The surface this nanobody covers on the 23S rRNA methyltransferase RlmB combines aromatic and aliphatic strand residues, part of a helix, and loops carrying polar and basic side chains.

Target sequence: MQDGVLCYNRGMKTNDIVYGVHAVTEALLANTGNKLYLQEDLRGKNLEKVKELATEKKVSISWTSKKSLSEMTEGAVHQGFVLRVSEFAYSELDHILAKTRQEENPLLLILDGLTDPHNLGSILRTADATNVSGVIIPKHRAVGVTPVVAKTATGAIEHVPIARVTNLSQTLDKLKDEGFWTFGTDMNGTPCHKWNTKGKSPSSSEMKEKASLATSKNRLMR

Starting nanobody: QVQLQESGGGLVQAGGSLRLSCAASGSTSSIVIMGWYRQAPGKLRELVAAINIDGDTNYADSVKGRFTISRDNAKNTVYLQMNSLKAEDTAVYYCNALTLRNLRPYDYWGQGTQVTVSS

Folding the sequences together gives this model.
């Protein structure tokens, strides 16, 4: 039985447009394409490569006049290739938490104060490679998942759930109530303290960009 | 790799006290949480108490106010002080350490120590 409604706050954004052979190819490889528009009299090797890639990625194709493509791109040089991209769909925090209840040693990464999209993309790539259960970022005063982030993450945004929250402190409290342990780290996930060190790391309380890890263990185990 | 050695278990009368110790050796700098679990016959293993790298503690509801977890950083050792013991505290107590390297958590377990509370 399926119950409940998944409430993604998608906002009322128009789809972004990318155009030109290179940008369209990059966006298709990043799995961000929604619908591909091709100029109806287009020919050549670039067309065949892009068609094959769009088919592989299950992106629908619409054949469209040059005039219409020029209108879509507001007169930019599109080369006969226009791709509508979907805005990134964030996960709800509660859905990430539900996923973690099925995992033995779930790990969440909470990022605070991160504003550089290349850094976020790199962190997401690492999170994907290490099977992090989810990444939590603030809604405000932090970078979100933009096309630059998606390019840098090289597919990780399709595997790692990412939630946006309005209040990190409240979120950390919620995680503790859900049975998670939290501790401070740098942006690479390295703890600010070491277990067998007699003192704190000198940088733990003074970092402008901070991270926290949250992990839990099942209270009852087999 | 981390090795854990429990000690301090035994037989005690109800209302009594025991102190369990767990000494960690090996690659201990990667430890982020240490704690105690217990398992009674026919039951699932359950968390008793844990302490993280920042010193924050967590306790099962059934032991709050009676048990205290602490650690000695210089000795890589955690302790479980168990006061006001009850028959239902009878179990094998296991030390656990959770390590984290490159965002990958790994569990290590001790062999367990028996705690028996006579009524």
């Amino acid at each position: 039985m399926q119950d409940g409604v998944l409430c993604y706050n998608r906002g009322m954004k128009t789809n972004d447009i990318v155009y030109g052979v290179h940008a369209v190819t990059e966006a298709l490889l990043a799995n961000t394409g929604n619908k591909l528009y091709l100029q109806e009299d287009l020919r050549g090797k670039n067309l065949e490569k892009v068609k094959e890639l769009a088919t592989e990625k299950k992106v629908s194709i619409s054949w469209t006049s040059k005039k219409s493509l020029s209108e879509m791109t507001e007169g930019a040089v599109h080369q006969g290739f226009v791709l509508r991209v979907s805005e990134f769909a964030y996960s709800e925090l509660d859905h990430i938490l539900a996923k973690t209840r099925q995992e033995e040693n779930p790990l969440l990464l909470i990022l605070d104060g991160l504003t550089d999209p290349h850094n976020l993309g790199s962190i997401l790539r690492t999170a994907d490679a290490t099977n992090v259960s989810g990444v939590i970022i603030p809604k405000h005063r932090a970078v979100g998942v933009t096309p630059v982030v998606a390019k840098t993450a090289t597919g990780a945004i399709e595997h790692v759930p990412i939630a946006r929250v309005t209040n990190l402190s409240q979120t950390l409290d919620k995680l503790k109530d859900e049975g998670f342990w939290t501790f401070g780290t740098d942006m690479n996930g390295t703890p600010c303290h070491k277990w067998n060190t007699k003192g704190k790391s000198p940088s733990s309380s003074e970092m402008k960009e901070k991270a926290s890890l949250a992990t839990s263990k099942n209270r009852l185990m087999r | 790799q981390v090795q854990l050695q429990e000690s301090g278990g035994g037989l005690v009368q109800a209302g009594g006290s025991l102190r369990l110790s767990c000494a960690a050796s090996g690659s201990t700098s990667s430890i982020v949480i240490m704690g105690w679990y217990r398992q009674a016959p026919g039951k699932l293993r359950e968390l008793v108490a844990a302490i993280n790298i920042d010193g924050d503690t967590n306790y099962a509801d059934s032991v709050k106010g009676r048990f205290t977890i602490s650690r000695d950083n210089a000795k890589n050792t955690v302790y479980l002080q168990m006061n006001s013991l009850k028959a239902e505290d009878t179990a094998v107590y296991y030390c656990n350490a959770l390590t984290l390297r490159n965002l990958r958590p790994y569990d290590y377990w001790g062999q367990g120590t028996q705690v028996t509370v006579s009524s």

Initially, the binder's CDR1 and CDR2 rest against target W181, F183 and W195, CDR3 reaches target V132 and L213, and the framework meets the target's tail around M221. Numbering is sequential along each chain and follows no antibody scheme. All structures and outcomes here are computed, not measured.

## Step 1: N52S and P105Q

What happens with N52S in CDR2 and P105Q in CDR3? The pair is predicted to boost binding greatly and becomes the running best.

Proline only rests against target N105, whereas glutamine hydrogen-bonds to the target backbone at N105 and P106, bonds to T215 and touches L107. Serine keeps target W181 but loses asparagine's bond to the T182 backbone. Glutamine's polar network is a plausible cause, though neither replacement is tested alone.

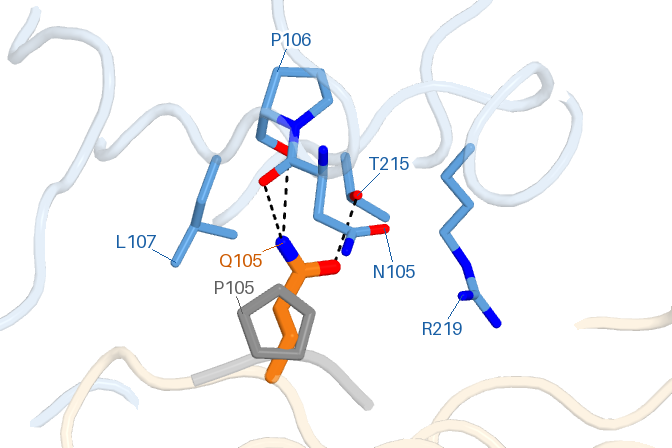
P105Q, with the old side chain gray, the new one orange, and target N105, P106, L107 and T215 blue. In every panel, a dashed line is a polar contact in that particular model; the discussion ignores those that don't recur across predictions.

## Step 2: L98F and R104K

Does CDR3 benefit from L98F with R104K? They are predicted to be tolerated, without gain, so the running best stays.

Phenylalanine retains leucine's contact with target R219 and adds T215, while lysine meets target T130 as arginine does. Binder Q105 loses its bond to T215, perhaps offsetting the extra packing.

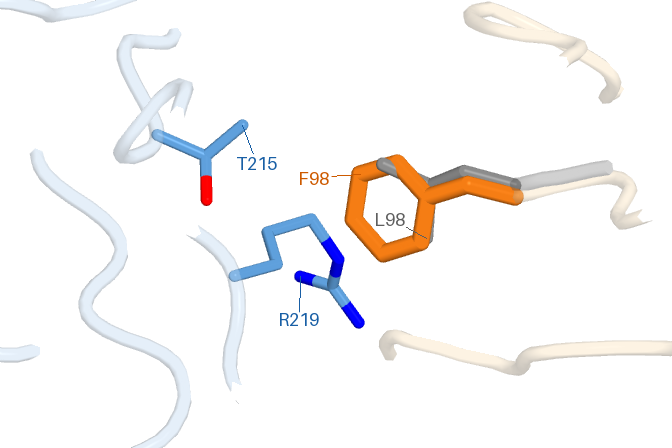
L98F beside target T215 and R219.

## Step 3: S29L and A50F

How do S29L in CDR1 and A50F in CDR2 fare? Predicted binding is about the same, and neither is kept.

Leucine turns a glancing contact with target K194 into steady packing. Phenylalanine keeps alanine's partner, target W181, and reaches K217. Both sites seem to have room for bulk without rewarding it.

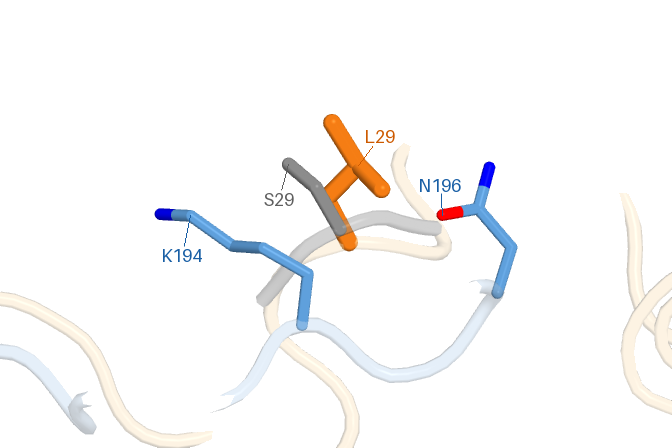
S29L near target K194 and N196.

## Step 4: I31L and D54L

What follows from I31L in CDR1 and D54L in CDR2? They are expected to reduce affinity sharply and are dropped.

L31 loses isoleucine's hold on target W195, and L54 trades a hydrogen bond to target H193 for contact with F183. The binder shifts, and its M34, I53 and R71 also leave W195. Uncovering that large hydrophobic ring may explain the loss.

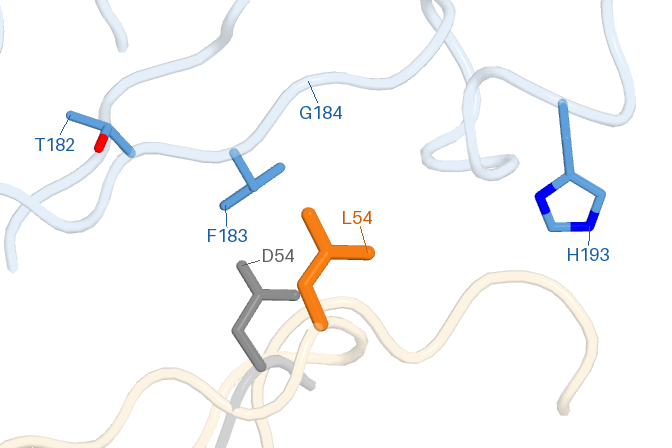
D54L with target T182, F183 and H193.

## Step 5: L103F and D107Q

How does CDR3 respond to L103F and D107Q? The pair is computed to be roughly neutral, leaving the running best in place.

Leucine sits among target L109, T126, V132 and L213. Phenylalanine keeps these and reaches I123, N188 and G189, but loses a backbone hydrogen bond to T130. Glutamine gives up aspartate's salt bridge to target R219. The gains and losses may cancel, or each may be small.

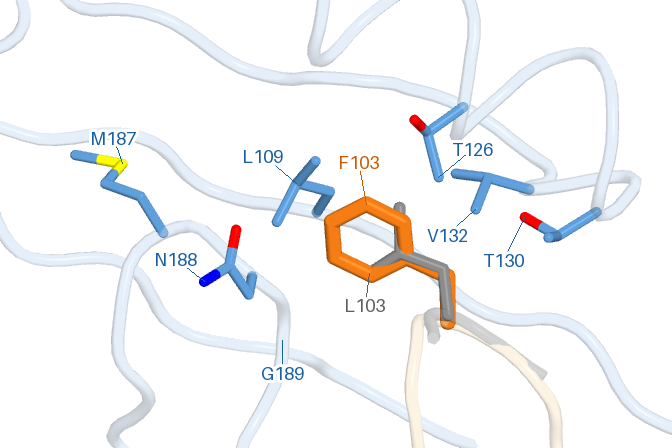
L103F among target L109, T126, V132, N188 and G189.

## Step 6: V32L and S52W

What about V32L in CDR1 with S52W in CDR2? This combination is predicted to be highly damaging and is discarded.

Serine touches only target W181, while tryptophan extends to T215, K217 and L220. L32 keeps target F183 but exchanges P191 for W181. Binder I33 and A50 lose W181, and I33 also loses F183, suggesting that the larger side chains crowd out their neighbours.

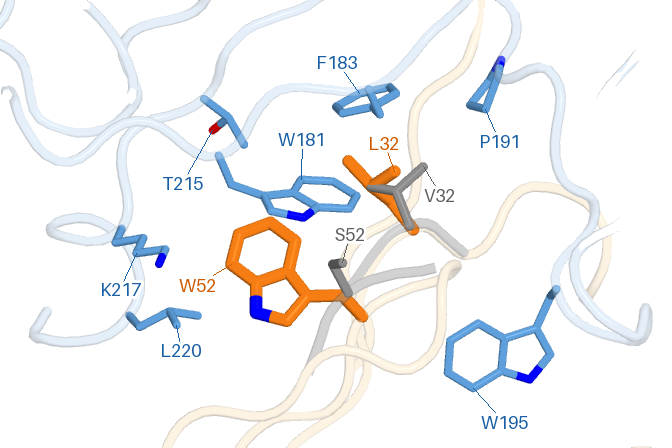
S52W and V32L around target W181, F183, P191 and K217.

## Step 7: L103N and D107I

Where do L103N and D107I, both in CDR3, take the design? They are predicted to impair binding and are not retained.

Asparagine touches target L107, T130 and V132 but loses leucine's contacts with L109, T126 and L213. Isoleucine keeps target L220 without the R219 salt bridge. Since step 5 loses that bridge at no net cost, a polar amide in a largely hydrophobic site is the likelier problem.

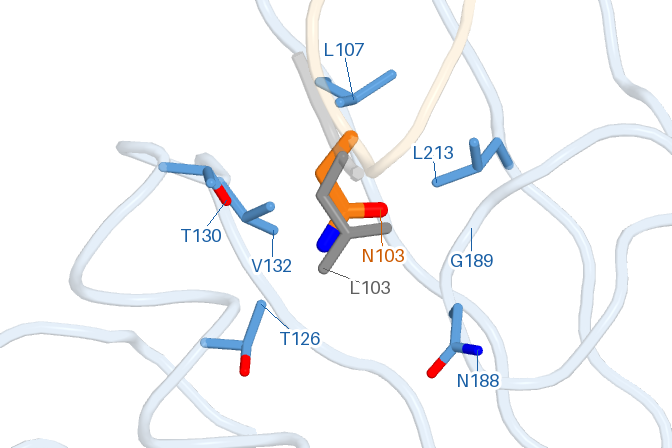
L103N near target L107, T130, V132 and L213.

## Step 8: M34N and I53A

What do M34N in CDR1 and I53A in CDR2 do? Together they are predicted to diminish binding, so the running best stands.

Methionine lies against target W195, while asparagine finds no steady partner. Isoleucine spans target F183, H193, K194 and W195, but alanine reaches only H193. Both replacements remove nonpolar cover from W195, a probable cost that echoes step 4.

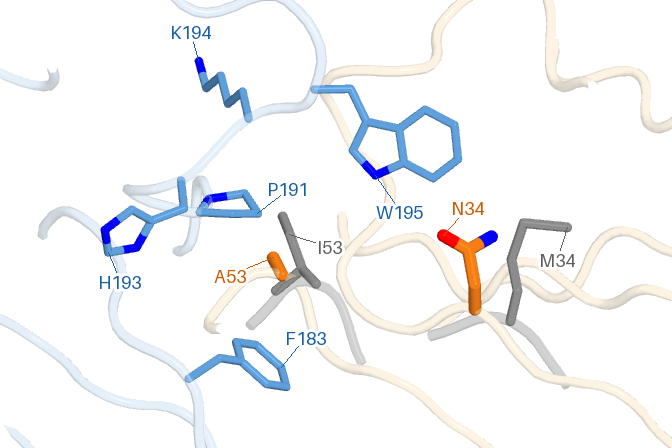
I53A and M34N facing target F183, H193, K194 and W195.

## Step 9: D56W and L98E

How does D56W in CDR2 combine with L98E in CDR3? The result is computed to be strongly unfavorable and is set aside.

Tryptophan touches target W181, as aspartate does. Glutamate swaps leucine's packing against target R219 for a salt bridge to K217, and the framework gains backbone bonds to the target's tail. These contacts do not explain the decline, although stripping water from glutamate could be costly.

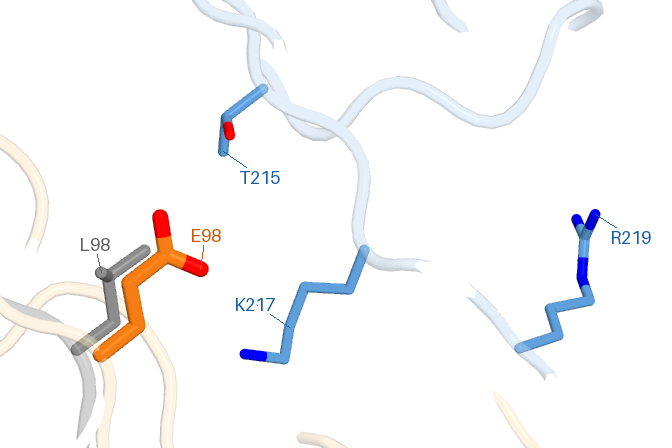
L98E beside target T215, K217 and R219.

## Step 10: V32I and L103E

What is the effect of V32I in CDR1 and L103E in CDR3? They are expected to reduce affinity greatly, and neither carries forward.

I32 keeps target F183 but loses P191. Glutamate hydrogen-bonds to target T130 and still touches V132, yet gives up L109, T126 and L213. That bond probably cannot repay the lost packing and the placement of a charge among nonpolar groups.

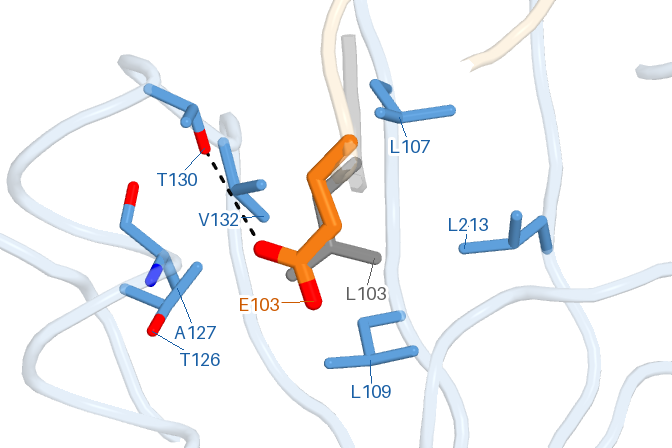
L103E among target L109, T126, T130, V132 and L213.

## Step 11: S52M and Q105Y

Do S52M in CDR2 and Q105Y in CDR3 suit this surface? They are predicted to impair binding severely and are rejected.

Tyrosine preserves glutamine's bonds to the target backbone but not the one to T215. Methionine adds target F183 to serine's W181 contact, while binder I33 loses F183 and D54 loses its bond to target H193. Crowding may again contribute, since step 2 tolerates losing the T215 bond.

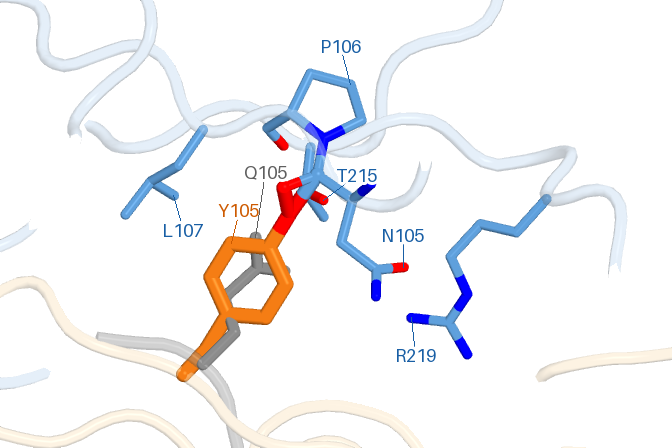
Q105Y with target N105, P106, L107 and T215.

## Step 12: D54N and D56E

What comes of D54N and D56E within CDR2? They are predicted to improve binding, and this design becomes the running best.

Aspartate's hydrogen bond to target H193 gives way to one from N54 to the T182 backbone, a partner lost in step 1. E56 still lies against target W181. An amide can donate hydrogen bonds as well as accept them, which may suit this backbone, but the two replacements cannot be credited separately.

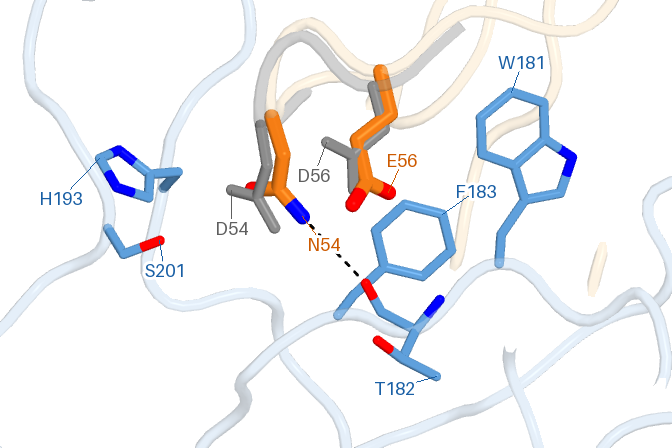
D54N and D56E near target W181, T182 and H193.

## Step 13: Q105F and D107W

How does the new running best take Q105F and D107W in CDR3? They are computed to be very unfavorable and are not adopted.

Phenylalanine touches target L109 but loses glutamine's hydrogen bonds. Tryptophan forfeits the salt bridge to target R219 and merely grazes target L107. The binder moves, its L100 leaving target F183 and its L103 leaving T130, so the polar contacts may help position the loop.

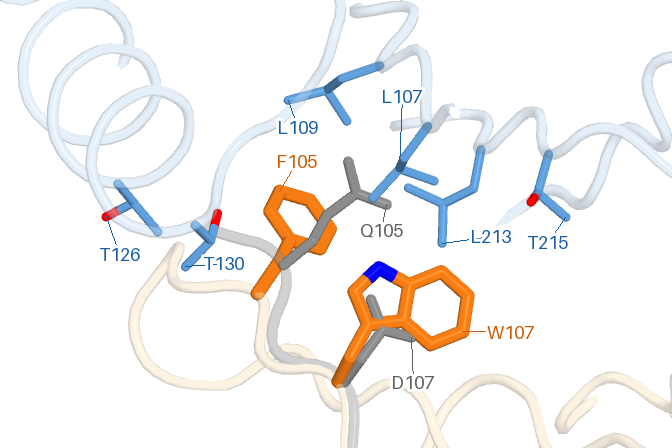
Q105F and D107W near target L107, L109 and T215, with the old binder laid onto the new pose.

## Step 14: S52R and N58R

What if CDR2 receives S52R and N58R? The pair is predicted to diminish binding substantially, and the running best is unchanged.

R52 keeps target W181, adds F183 and bonds to the T182 backbone, while binder N54 loses that bond and I53 loses F183. R58 stays on W181 but bonds to the target backbone at G179 instead of K217. Binder D107 also loses its salt bridge. The long arginines appear to gain contacts at their neighbours' expense.

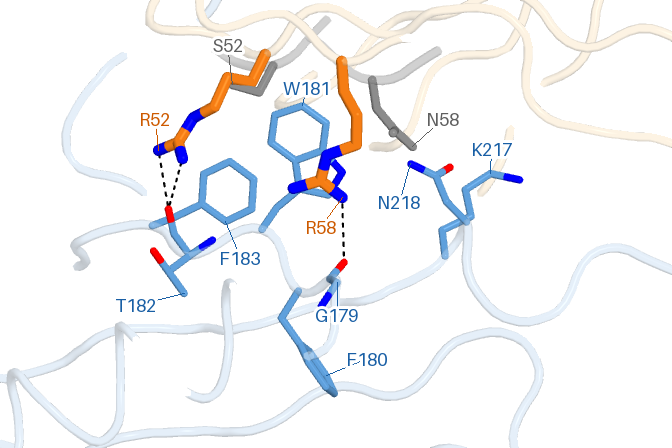
N58R and S52R around target G179, W181, T182, F183 and K217.

## What the target wants

The overall best design comes from step 12 and carries N52S, D54N, D56E and P105Q. Together these are expected to enhance affinity greatly over the start, though the interface is modelled with only moderate confidence.

Its sequence: QVQLQESGGGLVQAGGSLRLSCAASGSTSSIVIMGWYRQAPGKLRELVAAISINGETNYADSVKGRFTISRDNAKNTVYLQMNSLKAEDTAVYYCNALTLRNLRQYDYWGQGTQVTVSS

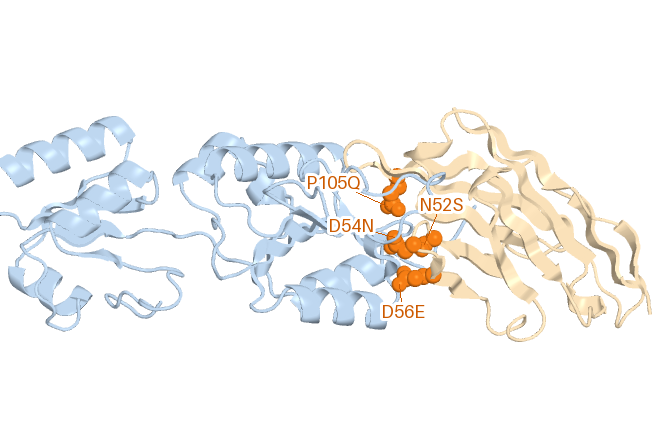
The final complex, with the target pale blue, the binder pale orange, and side chains that differ from the start as orange spheres.

Because the replacements come in pairs, preferences at single positions are inferences. The predictions favor hydrophobic side chains over the target's aromatic rings: binder I31, M34 and I53 on W195, V32 on F183, and I33 on W181 and F183. They also favor leucine at binder position 103, or tolerate phenylalanine, against target L109, V132 and L213.

Amides are favored where they can reach the target backbone, as binder Q105, N54 and N58 do, alongside a small serine at 52 and glutamate at 56. The salt bridge from binder D107 appears dispensable in at least one setting.

The predictions argue against bulk at binder position 52, polar or charged residues at 103, aromatic rings at 105, and anything that uncovers target W195. They favor preserving neighbouring contacts over simply adding new ones.